Side-Chain Requirements at a Mixed Polar and Apolar Site on a Pyridoxamine 5'-Phosphate Oxidase Domain

The site examined here poses a mixed chemical problem. Greasy target side chains (Leu72, Leu139, Leu142, Phe145) lie close to hydroxyl-bearing ones (Ser70, Thr135, Thr138) and to one acidic residue, Asp144. A binder must cover the first group without stranding the second, and may pair a positive charge with the third. The target is the pyridoxamine 5'-phosphate oxidase N-terminal domain-containing protein from a Planctomycetota bacterium.

Target sequence: MDRRSLTDAIAPLFLENQIMNQPNDVASEVLEFVSRCKTVILSTVSENGEPNASYAPFVQEAGAIYVLVSGLAKHTSNLLSTGQCHAMFIADEKDSVNVFARKRVSYTCEVQVVPRDAPLAPIVFGKMRDQFGPTIETLIGLSDFRLVELLPGQGVWVRGFAQAIPIHGLLS

The binder is a 78-residue helical minibinder. Residues are numbered sequentially along each chain.

Starting binder sequence: QDEDDEEAIERALGLSPKSFELLFGIVDQFDDKKDRIKFAKRIYRNLLEKSTNPRIRRAVERLFRKYAKKFGLEEVFR

In the starting model, binder helix 2 placed Leu22, Leu23 and Ile26 against target Thr135, Thr138 and Leu139. Phe30, in the following loop, covered target Ser70, Leu72 and Ala73. Helix 3 supplied Lys38 against Leu72, Phe39 against Phe145, Arg42 in a salt bridge with Asp144, and Asn46 near Leu142 and Gly141. The structures and the binding outcomes alike are computed; no laboratory measurement of affinity supports them.

Trial 1. The mutation p.Lys50Phe replaced a helix 3 lysine that had no steady contact with the target. It gave a poorer predicted binder than the current lead, the starting design, which was retained. The model with Phe50 did not settle into a trustworthy arrangement, so no new contacts could be read. One possible reason is that a large apolar side chain was poorly suited to a position with no target surface to cover.

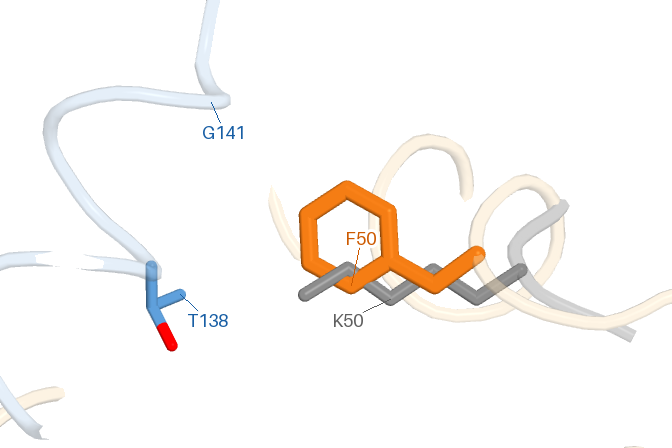
Close-up of p.Lys50Phe, with the old side chain in gray, the new one in orange, and target residues Thr138 and Gly141 in blue. Throughout, dashed lines are the polar contacts of just the one model drawn; a bond that most other predictions lack is treated as absent in the text.

Trial 2. Two mutations were combined, p.Leu23His and p.Lys50Asn. Leu23, on helix 2, had packed against target Thr135, Thr138 and Leu139, whereas Lys50 had touched nothing steadily. By the computed score the pair was far inferior, and the current lead stood. Neither new side chain had a reliably modelled position. Loss of apolar cover at position 23 may have contributed, but the two changes were not separated.

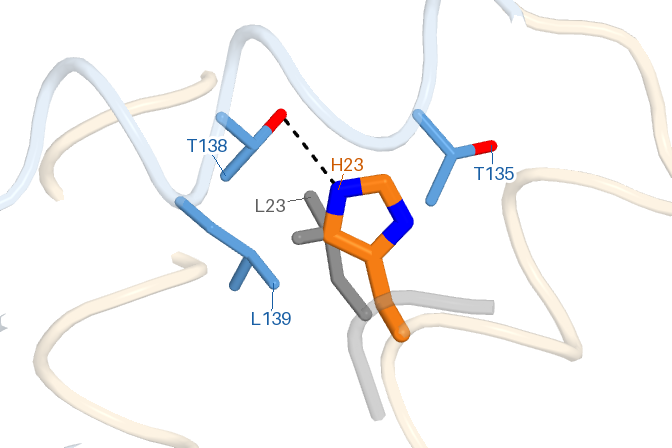
Close-up of p.Leu23His with target residues Thr135, Thr138 and Leu139.

Trial 3. The mutation p.Leu23Phe put an aromatic ring where leucine had packed on target Thr135, Thr138 and Leu139. The predicted binding was essentially unchanged, and the current lead was kept. Phe23 still covered both threonines but no longer Leu139. Binder Ser19 gained packing and a hydrogen bond with Thr135, while Asn46 lost its hydrogen bond to the backbone of Gly141. These gains and losses may roughly have offset one another.

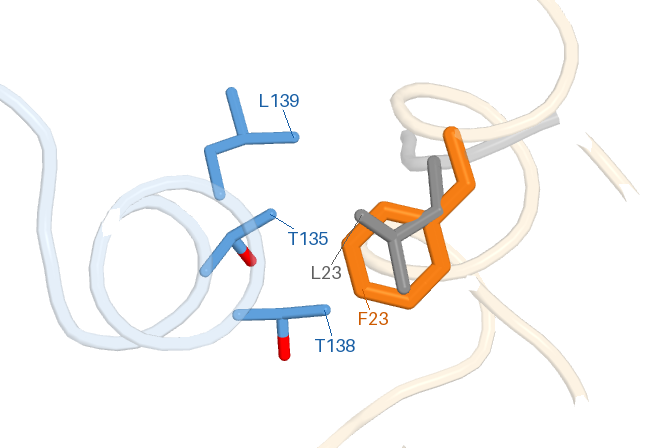
Close-up of p.Leu23Phe with target residues Thr135, Thr138 and Leu139.

Trial 4. The mutation p.Ile43Arg changed a helix 3 residue that had made only slight contact with target Leu142. The result was a predicted loss, and isoleucine stayed in the current lead. No dependable placement emerged for Arg43. A long, charged side chain probably suited the neighborhood of an apolar leucine less well than isoleucine did.

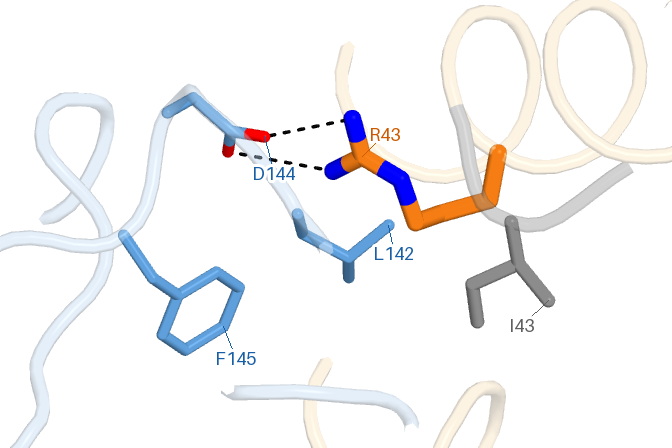
Close-up of p.Ile43Arg with target residues Leu142, Asp144 and Phe145.

Trial 5. The mutation p.Arg57Lys exchanged one positively charged residue for another on helix 4, at a position without steady target contact. The score barely distinguished the variant from the current lead, which was not replaced. Lys57 likewise made no steady contact, although binder Arg42 no longer packed on target Asp144. Preserving the charge at a position away from the interface plausibly explains the small effect.

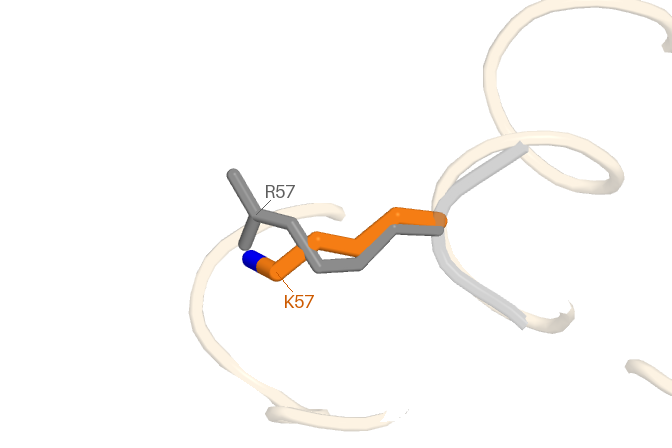
Close-up of p.Arg57Lys, with the old binder laid onto the new pose and no target residue close enough to be drawn.

Trial 6. The mutation p.Leu15Glu altered a loop residue whose leucine had lightly touched target Thr138. The variant was inferior by the computed score, so Leu15 was retained. Glu15 could not be placed with confidence. The likely cost was the exchange of an apolar side chain for a negatively charged one at the edge of the interface.

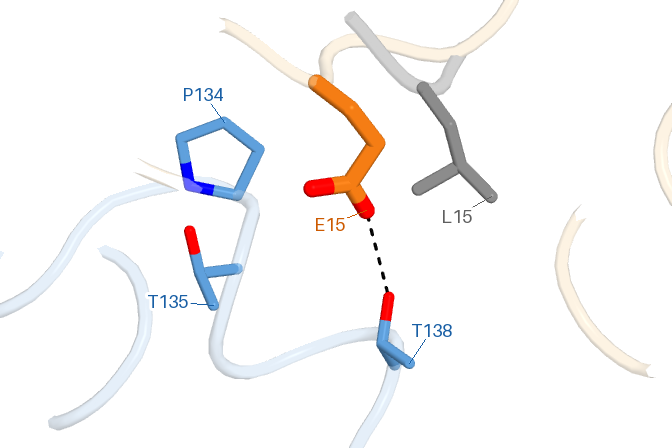
Close-up of p.Leu15Glu with target residues Pro134, Thr135 and Thr138.

Trial 7. The mutation p.Leu22Gln replaced a helix 2 leucine that had packed on target Thr135. It was a far better predicted binder and became the current lead, carrying Gln22 forward. Gln22 kept the packing on Thr135 and added a hydrogen bond to it. Elsewhere, binder Leu15 now packed on Pro134 and Ile43 on Leu142. A polar side chain probably matched the threonine hydroxyl better than leucine could.

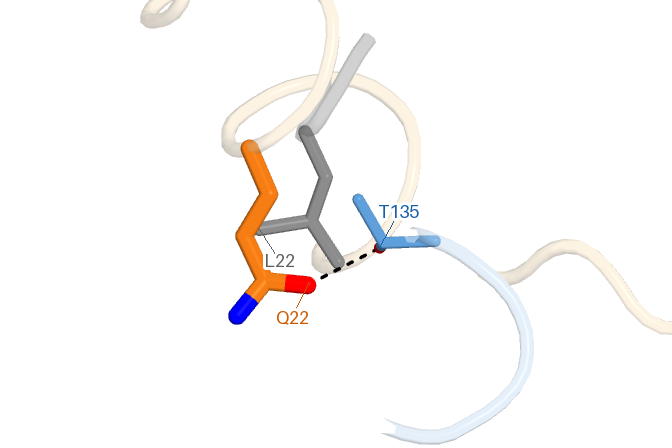
Close-up of p.Leu22Gln with target residue Thr135.

Trial 8. The mutations p.Phe30Ile and p.Arg42His were made together. Phe30 had covered target Ser70, Leu72 and Ala73; Arg42 had packed on Leu72 and Asp144 and formed a salt bridge with Asp144. A large predicted loss followed, and neither mutation was carried forward. Both new side chains lacked a dependable pose. Reduced aromatic cover and a weakened charge pairing are both plausible causes, but this trial could not apportion the loss.

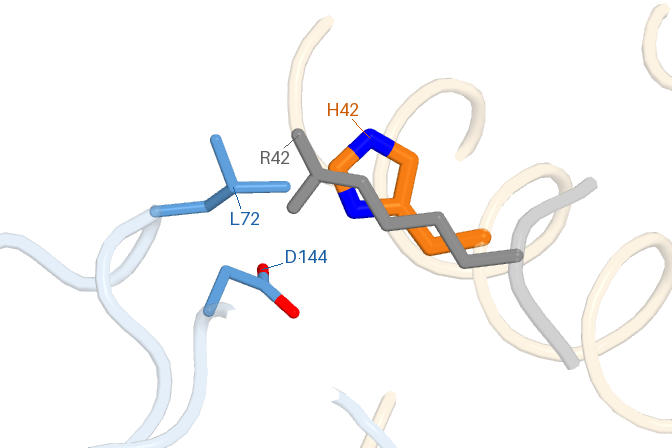
Close-up of p.Arg42His with target residues Leu72 and Asp144.

Trial 9. The mutation p.Phe30Tyr added a hydroxyl to the loop ring that packed on target Ser70, Leu72 and Ala73. By the score it was far inferior to the current lead, and Phe30 remained. Yet Tyr30 kept all three contacts and gained a hydrogen bond to Ser70. Binder Gln29 also hydrogen-bonded to target Tyr55, and Phe39 reached Leu142, while Arg42 lost Leu72 and Ile43 lost Leu142. The contacts do not explain so large a drop.

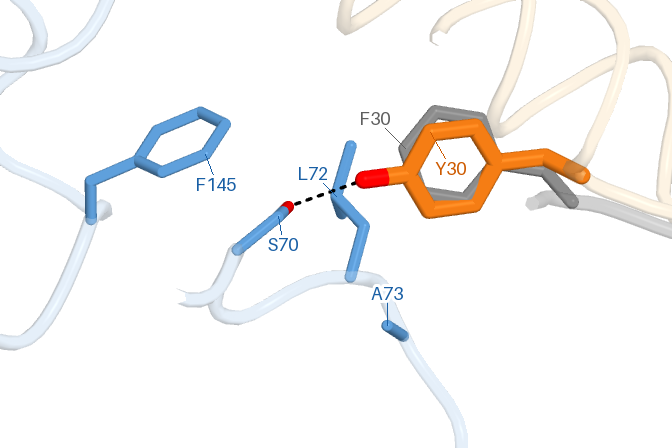
Close-up of p.Phe30Tyr with target residues Ser70, Leu72, Ala73 and Phe145.

Trial 10. The mutation p.Phe30Gln replaced the same ring, still packed on target Ser70, Leu72 and Ala73, with a polar, non-aromatic side chain. It was a much poorer predicted binder and did not displace the current lead. Gln30 only grazed Leu72 and Ala73. Binder Phe39 shifted from Leu139 toward Leu72, while Lys38 and Arg42 lost their packing on Leu72. The loss of apolar, aromatic cover is the likely reason.

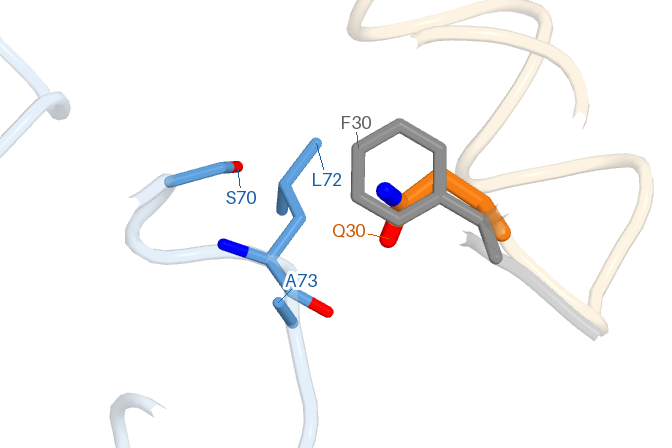
Close-up of p.Phe30Gln with target residues Ser70, Leu72 and Ala73.

Trial 11. The mutation p.Ile43Val shortened a helix 3 side chain that, in the current lead, packed on target Leu142. The change brought a predicted gain, and Val43 joined Gln22 in a new current lead. Val43 itself made only light contact with Thr138 and Leu142. Binder Phe39 gained packing on Leu142, while Arg42 lost Leu72. The smaller apolar side chain may have left room for Phe39, though the contacts alone do not establish this.

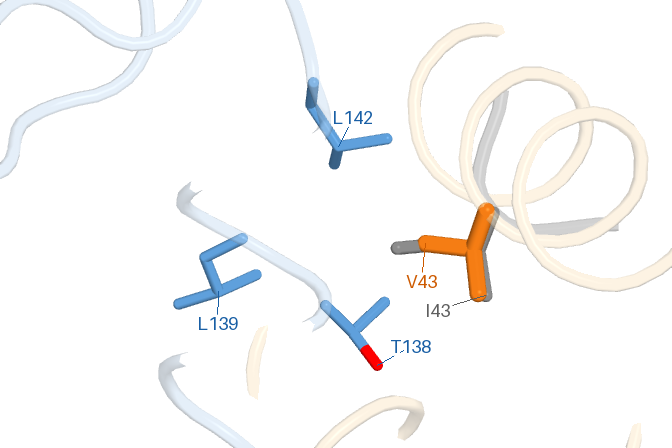
Close-up of p.Ile43Val with target residues Thr138, Leu139 and Leu142.

Trial 12. The mutations p.Leu23Gly and p.Lys38Arg were introduced together. Leu23 had packed on target Thr135 and Thr138, and Lys38, on helix 3, on Leu72. The double variant was far inferior by the computed score, leaving the current lead in place. Neither replacement had a reliable pose. Glycine has no side chain with which to cover the threonines, a likely handicap, but the share due to Arg38 remains unknown.

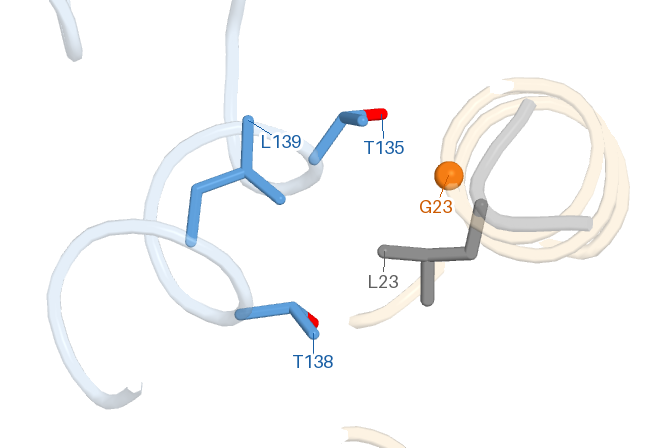
Close-up of p.Leu23Gly with target residues Thr135, Thr138 and Leu139.

Trial 13. The mutation p.Phe30Ile was made alone, removing the ring that packed on target Ser70, Leu72 and Ala73. The predicted loss was large, and phenylalanine was kept. Ile30 retained only Leu72; binder Asp35 also came to rest on Leu72, and Phe39 lost Leu139. An apolar side chain without the aromatic ring apparently covered too little of this patch. The result also shows that p.Phe30Ile can be costly without p.Arg42His.

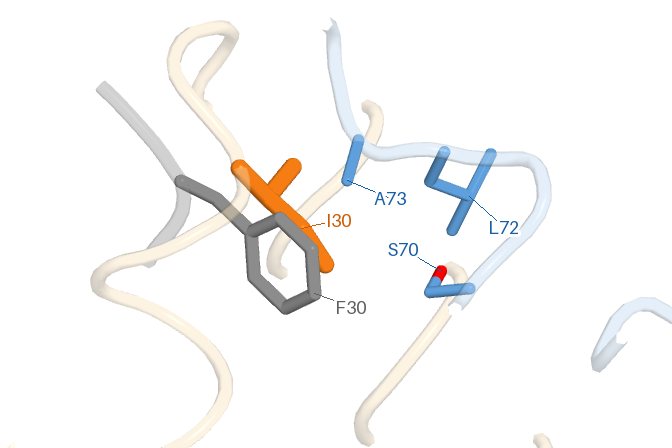
Close-up of p.Phe30Ile with target residues Ser70, Leu72 and Ala73.

Trial 14. Two helix 2 mutations were paired, p.Ser19Thr and p.Ile26Thr. Ser19 had lightly touched target Pro134 and Thr135, and Ile26 had packed on Leu139. Together they made a poorer predicted binder, and the current lead was unchanged. Thr19 packed on Pro134, but Thr26 held no steady contact. Binder Leu23 picked up Leu139, while Leu15 lost Pro134. The smaller, more polar residue at position 26 may have been the weak point, although the pair was not resolved.

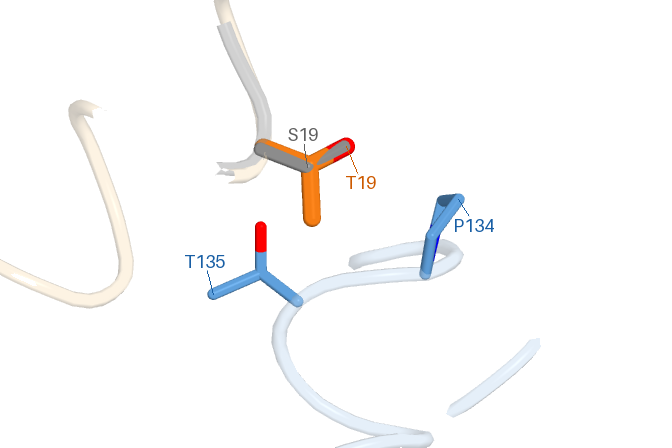
Close-up of p.Ser19Thr with target residues Pro134 and Thr135.

Trial 15. The mutations p.Phe30Trp and p.Leu47Tyr were combined. Phe30 had packed on target Ser70, Leu72 and Ala73, and Leu47, on helix 3, had only brushed Thr138. The pair scored far below the current lead and was not adopted. Trp30 nevertheless kept all three contacts, and Tyr47 packed on and hydrogen-bonded to Thr138. Binder Gln29 packed on target Tyr55, while Leu15 lost Pro134. The listed contacts do not account for the decline, nor do they show which mutation caused it.

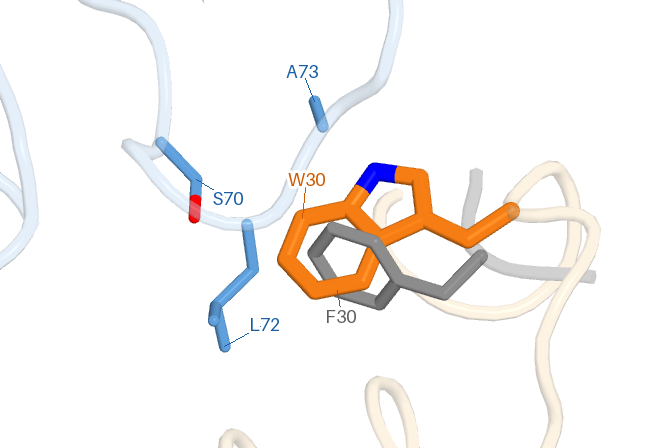
Close-up of p.Phe30Trp with target residues Ser70, Leu72 and Ala73.

Trial 16. The mutation p.Phe39Trp enlarged a helix 3 aromatic residue that had packed on target Leu139, Leu142 and Phe145. It was a far poorer predicted binder, and the current lead kept Phe39. Trp39 held Leu142 and Phe145 but exchanged Leu139 for Leu72. The greater bulk of tryptophan may not have been accommodated well here.

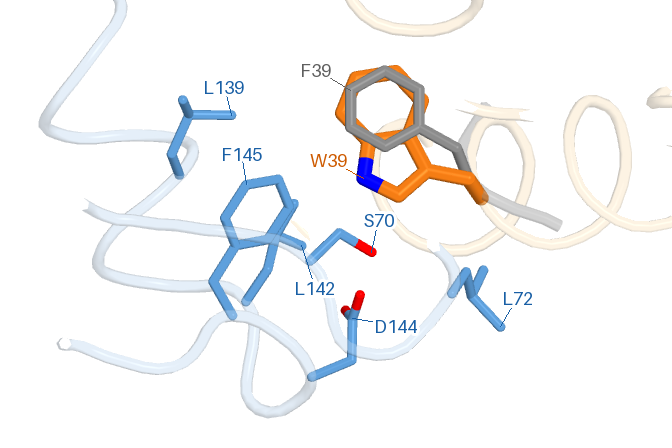
Close-up of p.Phe39Trp with target residues Ser70, Leu72, Leu139, Leu142, Asp144 and Phe145.

Trial 17. The mutations p.Ser19Asn and p.Phe39Tyr were made together. Ser19 had lightly touched target Pro134 and Thr135, while Phe39 had packed on Leu139, Leu142 and Phe145. The pair was superior by the computed score, and both mutations entered the current lead. Asn19 packed on Pro134 and hydrogen-bonded to Thr135. Tyr39 kept Leu142 and Phe145, and binder Leu23 took up Leu139. Added polarity near Thr135 may have helped, but the two contributions cannot be separated.

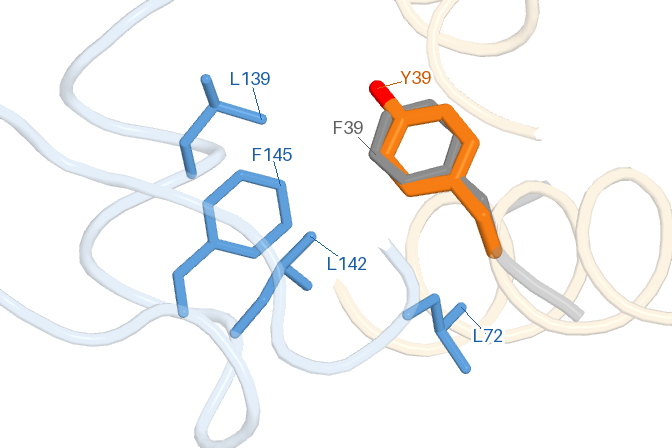
Close-up of p.Phe39Tyr with target residues Leu72, Leu139, Leu142 and Phe145.

The overall best design was therefore the lead from trial 17, which carries p.Ser19Asn, p.Leu22Gln, p.Phe39Tyr and p.Ile43Val. It was a far better predicted binder than the starting design, and its interface was modelled with confidence.

Final binder sequence: QDEDDEEAIERALGLSPKNFEQLFGIVDQFDDKKDRIKYAKRVYRNLLEKSTNPRIRRAVERLFRKYAKKFGLEEVFR

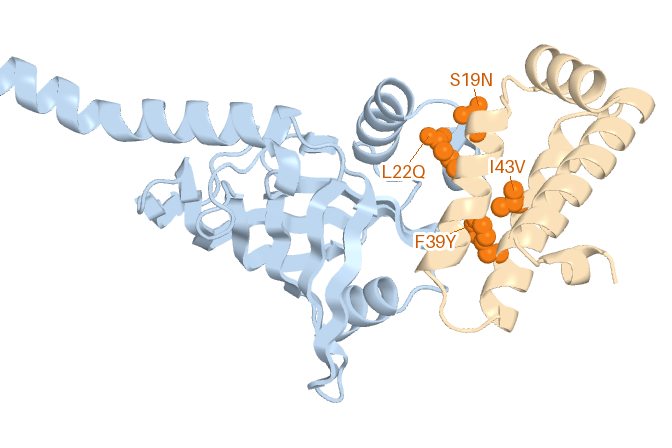
The whole final complex, with the target in pale blue, the binder in pale orange, and the side chains that differ from the start as orange spheres.

What this target wants from a binder, as far as the predictions show, is an apolar core with polar groups placed where the threonines are. The clearest requirement was phenylalanine at binder position 30, against target Ser70, Leu72 and Ala73. Isoleucine, glutamine and tyrosine each brought a large predicted loss on their own; tryptophan did so only alongside another mutation. Keeping the contacts was not enough, as tyrosine showed.

Near target Thr135, the predictions favored glutamine at position 22, the clearest single gain. Asparagine at position 19 also hydrogen-bonded to this threonine, but its benefit was not separated from that of Tyr39. Position 23 appeared to need an apolar side chain: leucine and phenylalanine scored alike, while histidine and glycine failed only in combinations. Ile26 covered Leu139, and its replacement by threonine was likewise tested only in a pair.

Along helix 3, position 39 favored a phenylalanine-sized aromatic residue against Leu142 and Phe145; tryptophan was disfavored, and tyrosine was accepted within a successful pair. Position 43 favored compact, apolar valine over isoleucine, and arginine was unfavorable. Arg42 retained its salt bridge with Asp144 and is a sensible residue to keep, although its own importance was never isolated. The same caution applies to Lys38 against Leu72.

At the edges, a negative charge at position 15 and a bulky aromatic at position 50 were best avoided, whereas exchanging arginine for lysine at position 57 made little difference. The predictions thus favor preserving the Phe30 anchor, offering polar side chains to Thr135, and keeping the helix 3 contacts apolar or aromatic without excess bulk.